Client: The target is the DUF7304 domain-containing protein, possibly just one domain of it: MSFSFYSKPQRLIKKSHGGVTIGLGNYDGTDLAYLNVAGYRNDADVLLTADELTDLIDQLTIIRNAMRETR

The starting nanobody, numbered sequentially rather than by an antibody scheme, is: QVQLQESGGGLVQAGGSLRLSCAASGNTSNIVSMGWYRQAPGKEREFVAGIRSSGYTDYADSVKGRFTISRDNAKNTVYLQMNSLKPEDTAVYYCAVRNPPASPDGYSIYYWGQGTQVTVSS

Here is the predicted structure of the unmutated complex.
Amino acid sequence: MSFSFYSKPQRLIKKSHGGVTIGLGNYDGTDLAYLNVAGYRNDADVLLTADELTDLIDQLTIIRNAMRETR
Amino acid sequence: QVQLQESGGGLVQAGGSLRLSCAASGNTSNIVSMGWYRQAPGKEREFVAGIRSSGYTDYADSVKGRFTISRDNAKNTVYLQMNSLKPEDTAVYYCAVRNPPASPDGYSIYYWGQGTQVTVSS
């Protein structure tokens, strides 16, 4: 059984030469998140379990909270 | 599995135009991007143009402004409009489709067409 999207993945973040795309799909009866990060002519993607996705969200939240306002 | 059928290659004089087509069939629901690569004799295959399922497009610097990629979502078909062709554009052009990894520990999956020859004479 291979991973397949439940619905078309969504480009969450758009950059001039890439961005971030997210999705949700099924692998052998298990839900997995899809994450693609694209840069200039190259990209990488990964499938994440729910626990891995939670860990990522937690760390991103810590980073966002640490970001200072610009003037 | 995804099957790709390319068409539109040929012989053209410098300054001319060609339009390549690539139709995807089979299990197309997982396609995350479609695109074109090319390979001239003695050279490595190089990226030419790509279009993501979101509509985002990207081009190699050498073709930007001359080539345009587009997609007909209803037909799962991608097109490459090649204008102002140069002898340096002579190559076999390959359609490519990218799927997500098949499993959590896998790599992204590419499917390739058989290629279509483009020859630009001076």
């Amino acid at each position: 059984m291979s991973f397949s999207f439940y619905s078309k993945p969504q480009r969450l973040i758009k950059k001039s030469h890439g961005g971030v795309t997210i999705g949700l799909g099924n692998y052998d009866g298990t839900d997995l998140a899809y994450l693609n990060v694209a840069g200039y002519r190259n990209d990488a993607d990964v499938l994440l379990t729910a626990d891995e996705l939670t860990d990522l969200i937690d760390q991103l939240t810590i980073i966002r909270n640490a970001m200072r306002e610009t003037r | 599995q995804v099957q790709l059928q390319e068409s539109g290659g040929g012989l053209v004089q410098a300054g001319g135009s060609l339009r390549l087509s690539c139709a995807a069939s089979g299990n197309t629901s997982n396609i995350v991007s479609m695109g074109w690569y090319r390979q001239a004799p003695g050279k490595e295959r190089e990226f030419v143009a790509g279009i993501r399922s979101s509509g985002y497009t990207d081009y190699a610097d050498s073709v930007k402004g001359r080539f345009t990629i587009s997609r007909d979502n209803a037909k799962n078909t991608v097109y490459l409009q090649m204008n102002s062709l140069k002898p340096e554009d002579t190559a076999v052009y390959y359609c490519a489709v990218r799927n997500p990894p098949a499993s959590p520990d896998g790599y992204s999956i590419y499917y390739w067409g058989q290629g279509t020859q483009v020859t630009v004479s001076s």

Consultant: All structures and binding outcomes here are computational estimates, and none has been measured.

Client: The binder's Ala102, in CDR3, makes a backbone-to-backbone hydrogen bond with target Phe3. Would A102S be a gain or a loss for binding?

Consultant: Neither, by prediction. Serine keeps that bond, which needs no particular side chain, and the starting design remains the current lead.

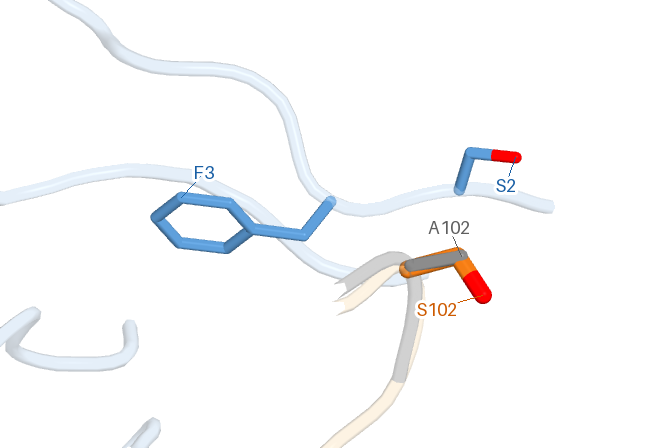
A102S beside target Ser2 and Phe3, with the old side chain gray, the new one orange and target residues blue. The close-ups each come from a single predicted structure, whose polar contacts are dashed; some don't hold up in repeat predictions, and the text doesn't count them.

Client: Next door, Pro101 rests against target Asp45 and Leu47. How would P101V change engagement?

Consultant: It weakens predicted engagement sharply. The mutant has no reliable modelled placement on the target. Proline's ring restricts the backbone and may hold CDR3 in a shape that valine cannot maintain.

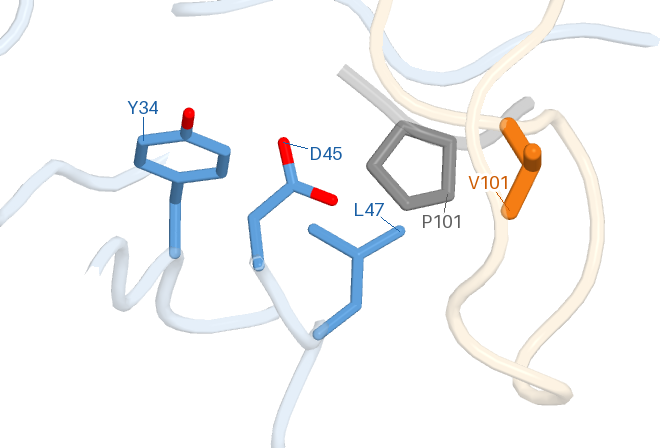
P101V with target Tyr34, Asp45 and Leu47.

Client: Tyr59 in CDR2 only grazes target Arg41. What is the net effect of Y59M?

Consultant: No net effect on predicted binding. Methionine finds no lasting contact, and a new backbone hydrogen bond from binder Ser53 to target Lys8 brings no evident benefit.

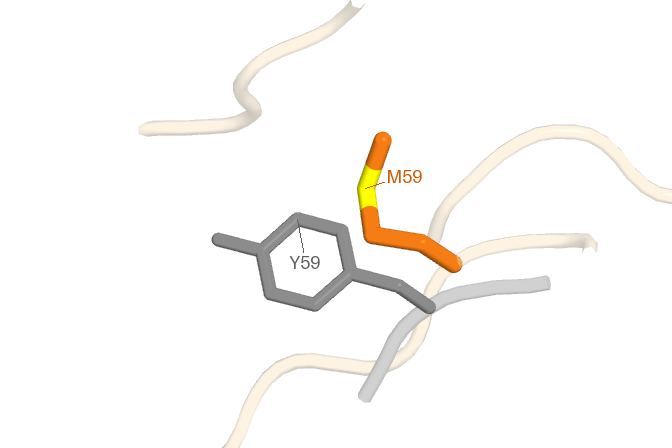
Y59M, with no target residue near enough to draw.

Client: Ser54, also in CDR2, lies against target Arg11. Will S54W let the binder engage more strongly?

Consultant: Yes, more strongly in the prediction, and this mutant becomes the current lead. Tryptophan covers target Pro9, Arg11, Thr21 and Asn36 and hydrogen-bonds to Thr21. Its broad ring probably fills space that serine leaves empty, while also offering a hydrogen-bond donor.

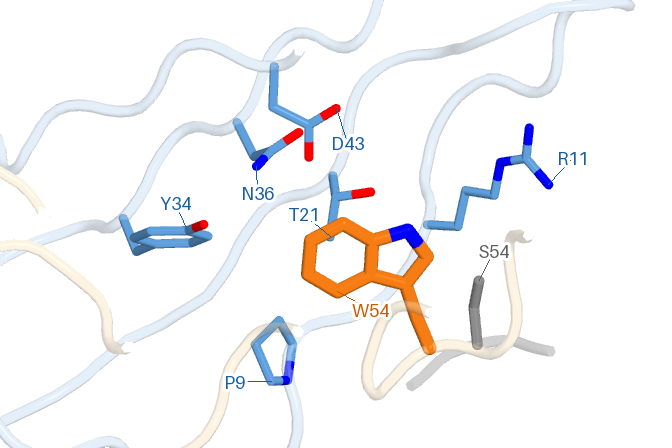
S54W with target Pro9, Arg11, Thr21, Tyr34, Asn36 and Asp43.

Client: Asn30 in CDR1 hydrogen-bonds to the target backbone at Phe3 and Phe5 and touches Ser4. Should N30Y be avoided?

Consultant: Not necessarily; it is predicted to be neutral, so the lead stands. Tyrosine trades those contacts for packing on target Phe5 and Pro9, and the binder shifts. Among other changes, its Arg52 leaves target Asp43 for the His17 backbone, and its Asp58 pairs with target Arg41. The gains and losses seem to cancel.

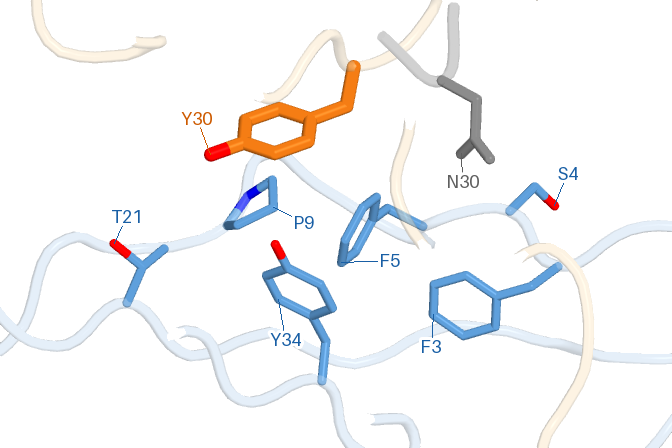
N30Y with target Phe3, Ser4, Phe5, Pro9, Thr21 and Tyr34.

Client: In the current lead, Arg52 of CDR2 forms a salt bridge with target Asp43. Would R52Y be a gain or a loss?

Consultant: A predicted gain, carried forward alongside S54W. Tyrosine both hydrogen-bonds to Asp43 and packs against it, and binder Trp54 now reaches target Tyr34. A stiffer side chain with a polar tip may fit here better than a flexible charged one.

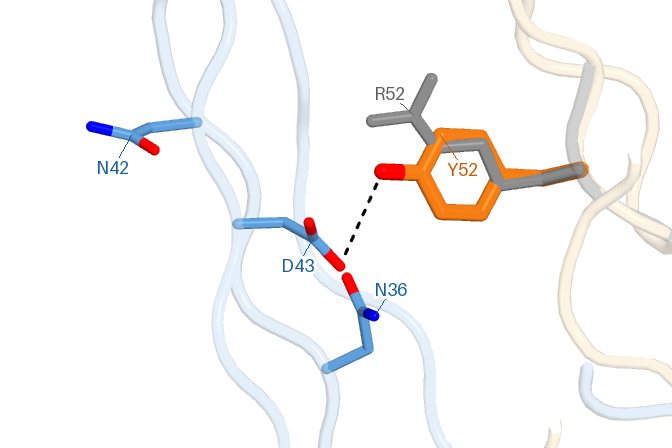
R52Y with target Asn36, Asn42 and Asp43.

Client: Trp54 now spans target Pro9, Arg11, Thr21, Tyr34 and Asn36. How would W54Q change engagement?

Consultant: Modelled engagement becomes much weaker. Glutamine touches only target Gln10, and binder Tyr52 loses its hydrogen bond to Asp43. Hydrogen-bonding ability apparently cannot replace the ring's broad surface.

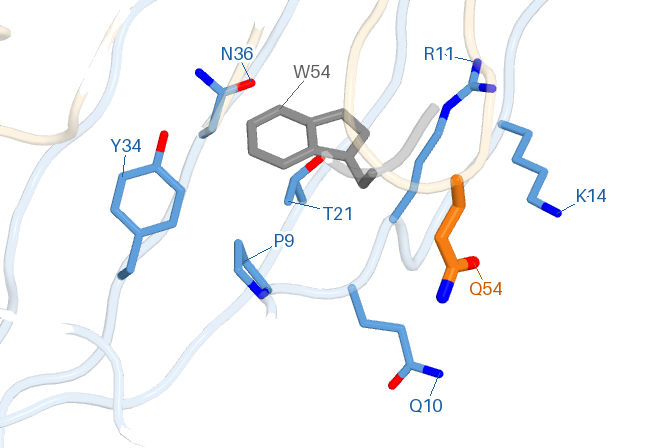
W54Q with target Pro9, Gln10, Arg11, Thr21, Tyr34 and Asn36.

Client: Ser108 in CDR3 hydrogen-bonds to target Asp45. What is the net effect of S108N?

Consultant: A net gain in predicted binding, so it joins the current lead. Asparagine keeps the bond, binder Val32 picks up target Tyr34, and binder Arg98 loses its salt bridge to Asp45. The longer amide may meet the carboxylate at a better angle, though the contacts leave the cause unclear.

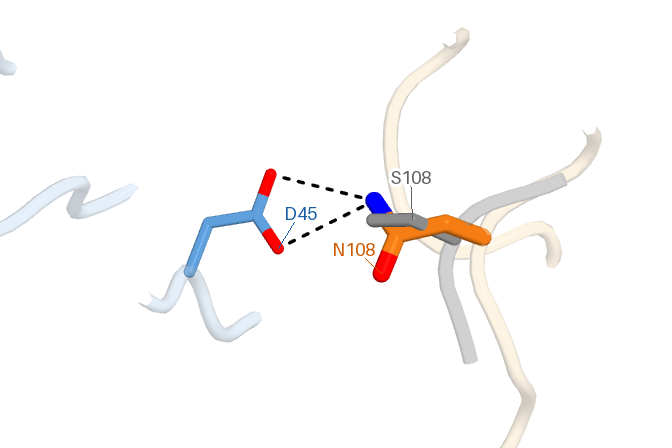
S108N with target Asp45.

Client: Back at Asn30, which bonds to the backbone of target Phe3 and Phe5, will N30T give stronger engagement?

Consultant: No, weaker engagement is expected. Threonine retains only the contact with target Ser4. It is probably too short to make the amide's hydrogen bonds and, unlike tyrosine, adds no packing in exchange.

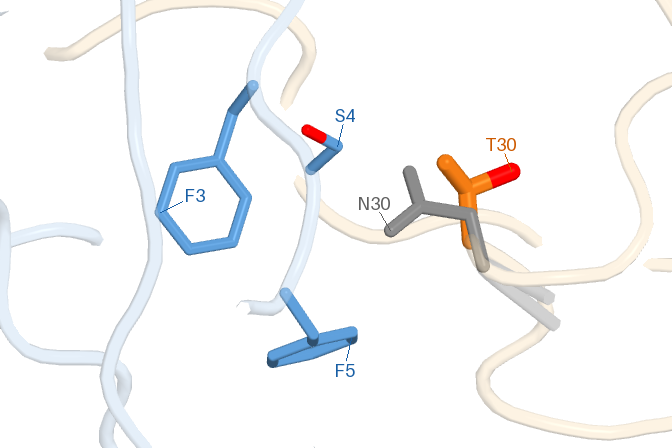
N30T with target Phe3, Ser4 and Phe5.

Client: Should Y59N be avoided, where the binder's tyrosine just brushes target Arg41?

Consultant: Not necessarily; predicted binding holds steady. Asparagine brushes Arg41 just as lightly. Together with the methionine mutant, this suggests a position on the fringe of the interface.

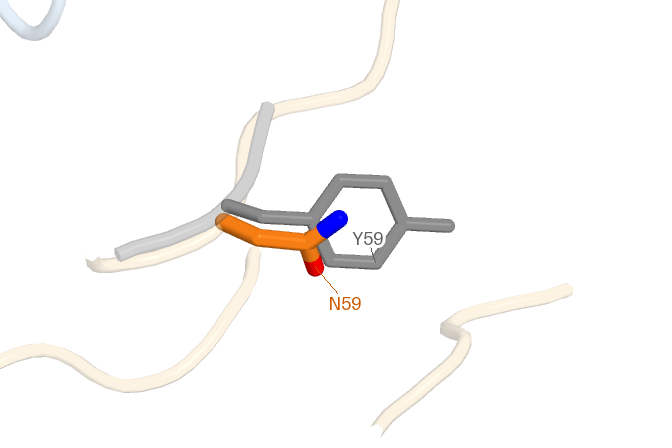
Y59N, with no target residue within drawing range.

Client: Ser29 in CDR1 has no consistent contact with the target. Would S29D be a gain or a loss?

Consultant: Neither is predicted. Aspartate finds no partner either, so its charge presumably stays in solvent.

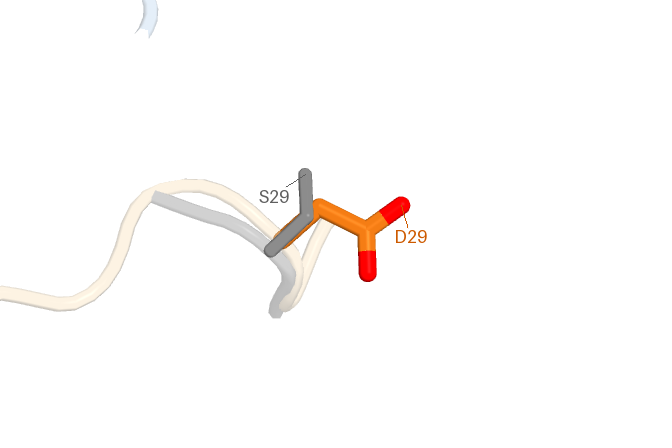
S29D, with no target residue close enough to show.

Client: Thr57 in CDR2 also lacks a stable target contact. How would T57I change engagement?

Consultant: It leaves computed engagement essentially unchanged. Isoleucine stays clear of the target too, so its extra hydrophobic surface probably has nothing there to cover.

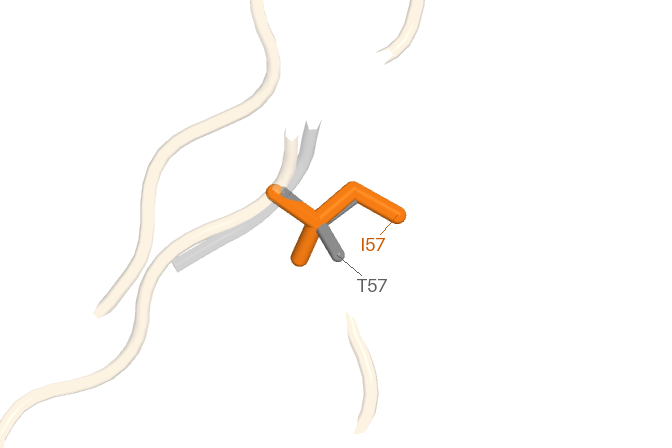
T57I, with no target residue nearby to display.

Client: What is the net effect of W54R, replacing the ring that lies over the target's Pro9, Arg11 and Thr21 patch?

Consultant: A large net loss in predicted binding. No dependable bound arrangement emerges. Arginine is long but lacks the wide ring, and its charge may be repelled by target Arg11.

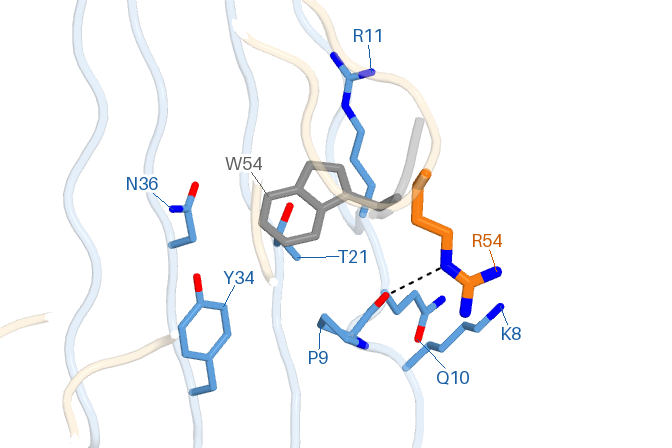
W54R with target Lys8, Pro9, Arg11, Thr21, Tyr34 and Asn36.

Client: Ala102 meets target Phe3 through its backbone. Will A102V let the binder engage more strongly?

Consultant: No, about as strongly, the prediction says. The bond to Phe3 survives the branched side chain. Binder Asp58 loses a hydrogen bond to the target's Arg41 backbone, at no apparent cost.

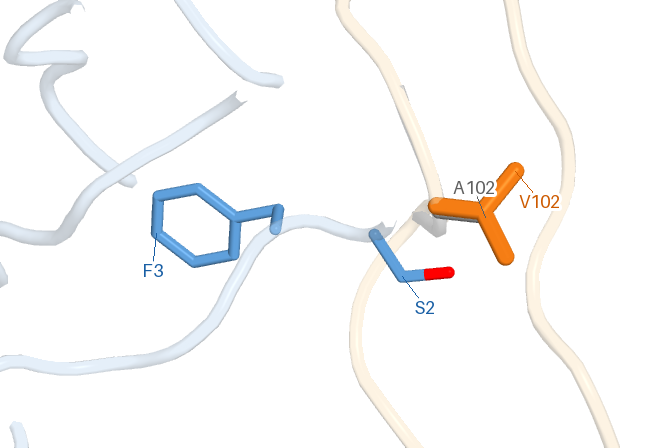
A102V with target Ser2 and Phe3.

Client: Ser103 in CDR3 sits against target Tyr27. Should S103L be avoided?

Consultant: Yes, predicted binding drops. Leucine still touches Tyr27 but gains no new partner. Binder Asp58 loses its bond to the Arg41 backbone, but that also happens in the neutral A102V mutant. The contacts don't explain the drop, though the extra bulk may suit this loop poorly.

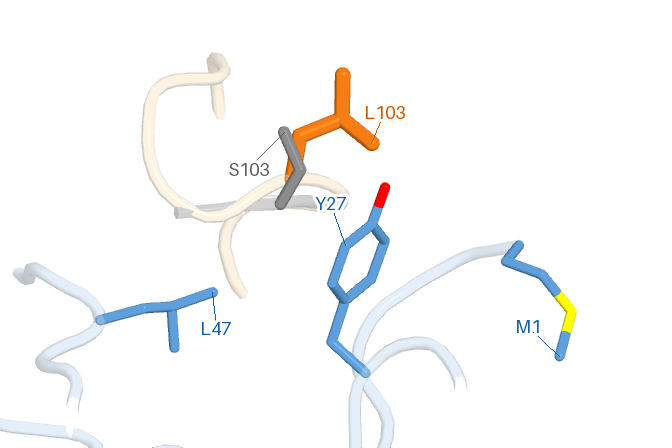
S103L with target Met1, Tyr27 and Leu47.

Client: Would W54A be a gain or a loss, given tryptophan's contacts with target Pro9, Arg11, Thr21, Tyr34 and Asn36?

Consultant: A large predicted loss. Alanine reaches only Arg11, and binder Tyr56 loses its hydrogen bond to the target's Gly18 backbone. A new salt bridge from binder Asp58 to target Arg41 does not compensate. As with glutamine and arginine, the missing ring is the likely cause.

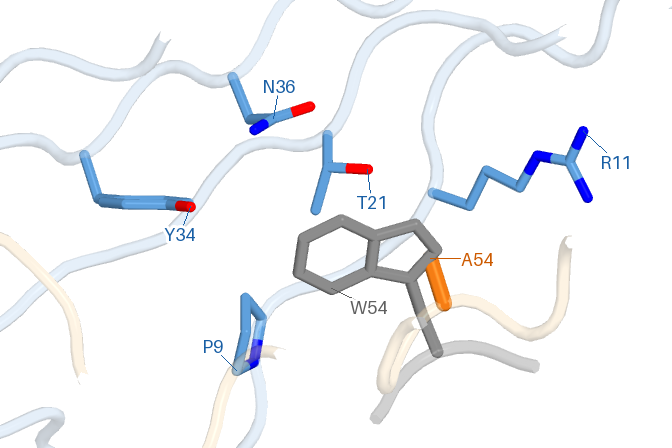
W54A with target Pro9, Arg11, Thr21, Tyr34 and Asn36.

Client: How would A102Y change engagement, putting a ring where alanine's backbone bonds to target Phe3?

Consultant: It leaves predicted engagement about where it is. The backbone bond persists, while binder Asp58 again releases the Arg41 backbone. Alanine, serine, valine and tyrosine all fare alike, suggesting that the main chain does the work here.

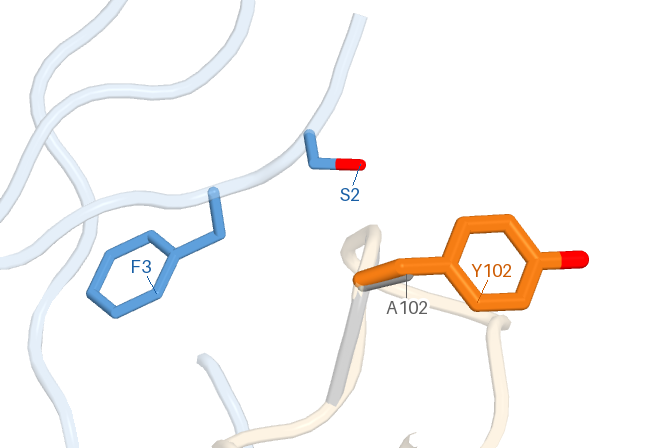
A102Y with target Ser2 and Phe3.

Client: Tyr56 in CDR2 contacts target Arg11, His17 and Gly18 and hydrogen-bonds to the Gly18 backbone. What is the net effect of Y56L?

Consultant: No net effect is predicted. Leucine keeps the packing on Arg11 and Gly18 but gives up His17 and the hydrogen bond. Binder Asp58 swaps its backbone bond with target Arg41 for a salt bridge. Nonpolar packing may be enough at this position.

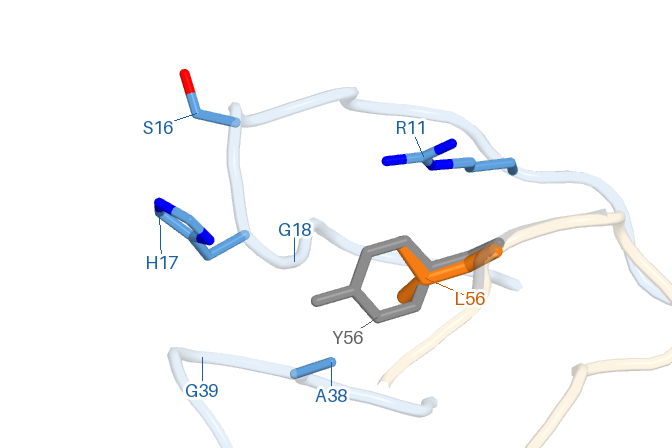
Y56L with target Arg11, Ser16, His17, Gly18, Ala38 and Gly39.

Client: Tyr52 packs against target Asp43 and hydrogen-bonds to it. Will Y52S let the binder engage more strongly?

Consultant: No, less strongly by prediction. Serine has a hydroxyl but seems too short to reach Asp43, as tyrosine and arginine do. Binder Tyr56 also leaves target Arg11, and binder Asp61 leaves target Tyr40. New bonds elsewhere, including binder Arg98 pairing again with target Asp45, do not make up the difference.

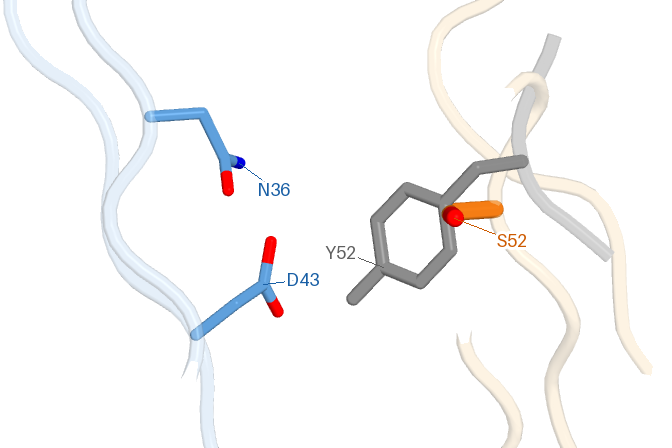
Y52S with target Asn36 and Asp43.

Client: Which design comes out best overall?

Consultant: The R52Y/S54W/S108N mutant. It is predicted to bind far better than the starting design, although its modelled interface carries only moderate confidence.

Its sequence is: QVQLQESGGGLVQAGGSLRLSCAASGNTSNIVSMGWYRQAPGKEREFVAGIYSWGYTDYADSVKGRFTISRDNAKNTVYLQMNSLKPEDTAVYYCAVRNPPASPDGYNIYYWGQGTQVTVSS

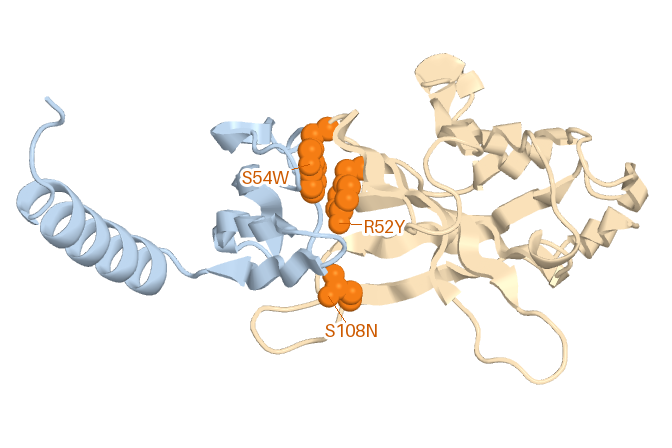
The final complex, with the target pale blue, the binder pale orange and the side chains that differ from the start as orange spheres.

Client: So what does this target want from a binder?

Consultant: The predictions favor a broad aromatic side chain at binder position 54, with tryptophan covering the target's Pro9, Arg11, Thr21, Tyr34 and Asn36. They favor neutral hydrogen-bond donors facing the target's aspartates: Tyr52 for Asp43 and Asn108 for Asp45. They also favor keeping the binder's Pro101, probably for loop shape, its small Ser103, and Asn30 for bonding to the target backbone, although tyrosine at 30 is tolerated with a shifted pose.

Binder Pro100 and Pro104 pack on the target's aromatic residues and Arg98 pairs with its Asp43, but their importance is untested. Positions 29, 56, 57, 59 and 102 accept the substitutions tried without benefit. The predictions argue most strongly against glutamine, arginine or alanine at 54 and valine at 101, and also against threonine at 30, serine at 52 and leucine at 103.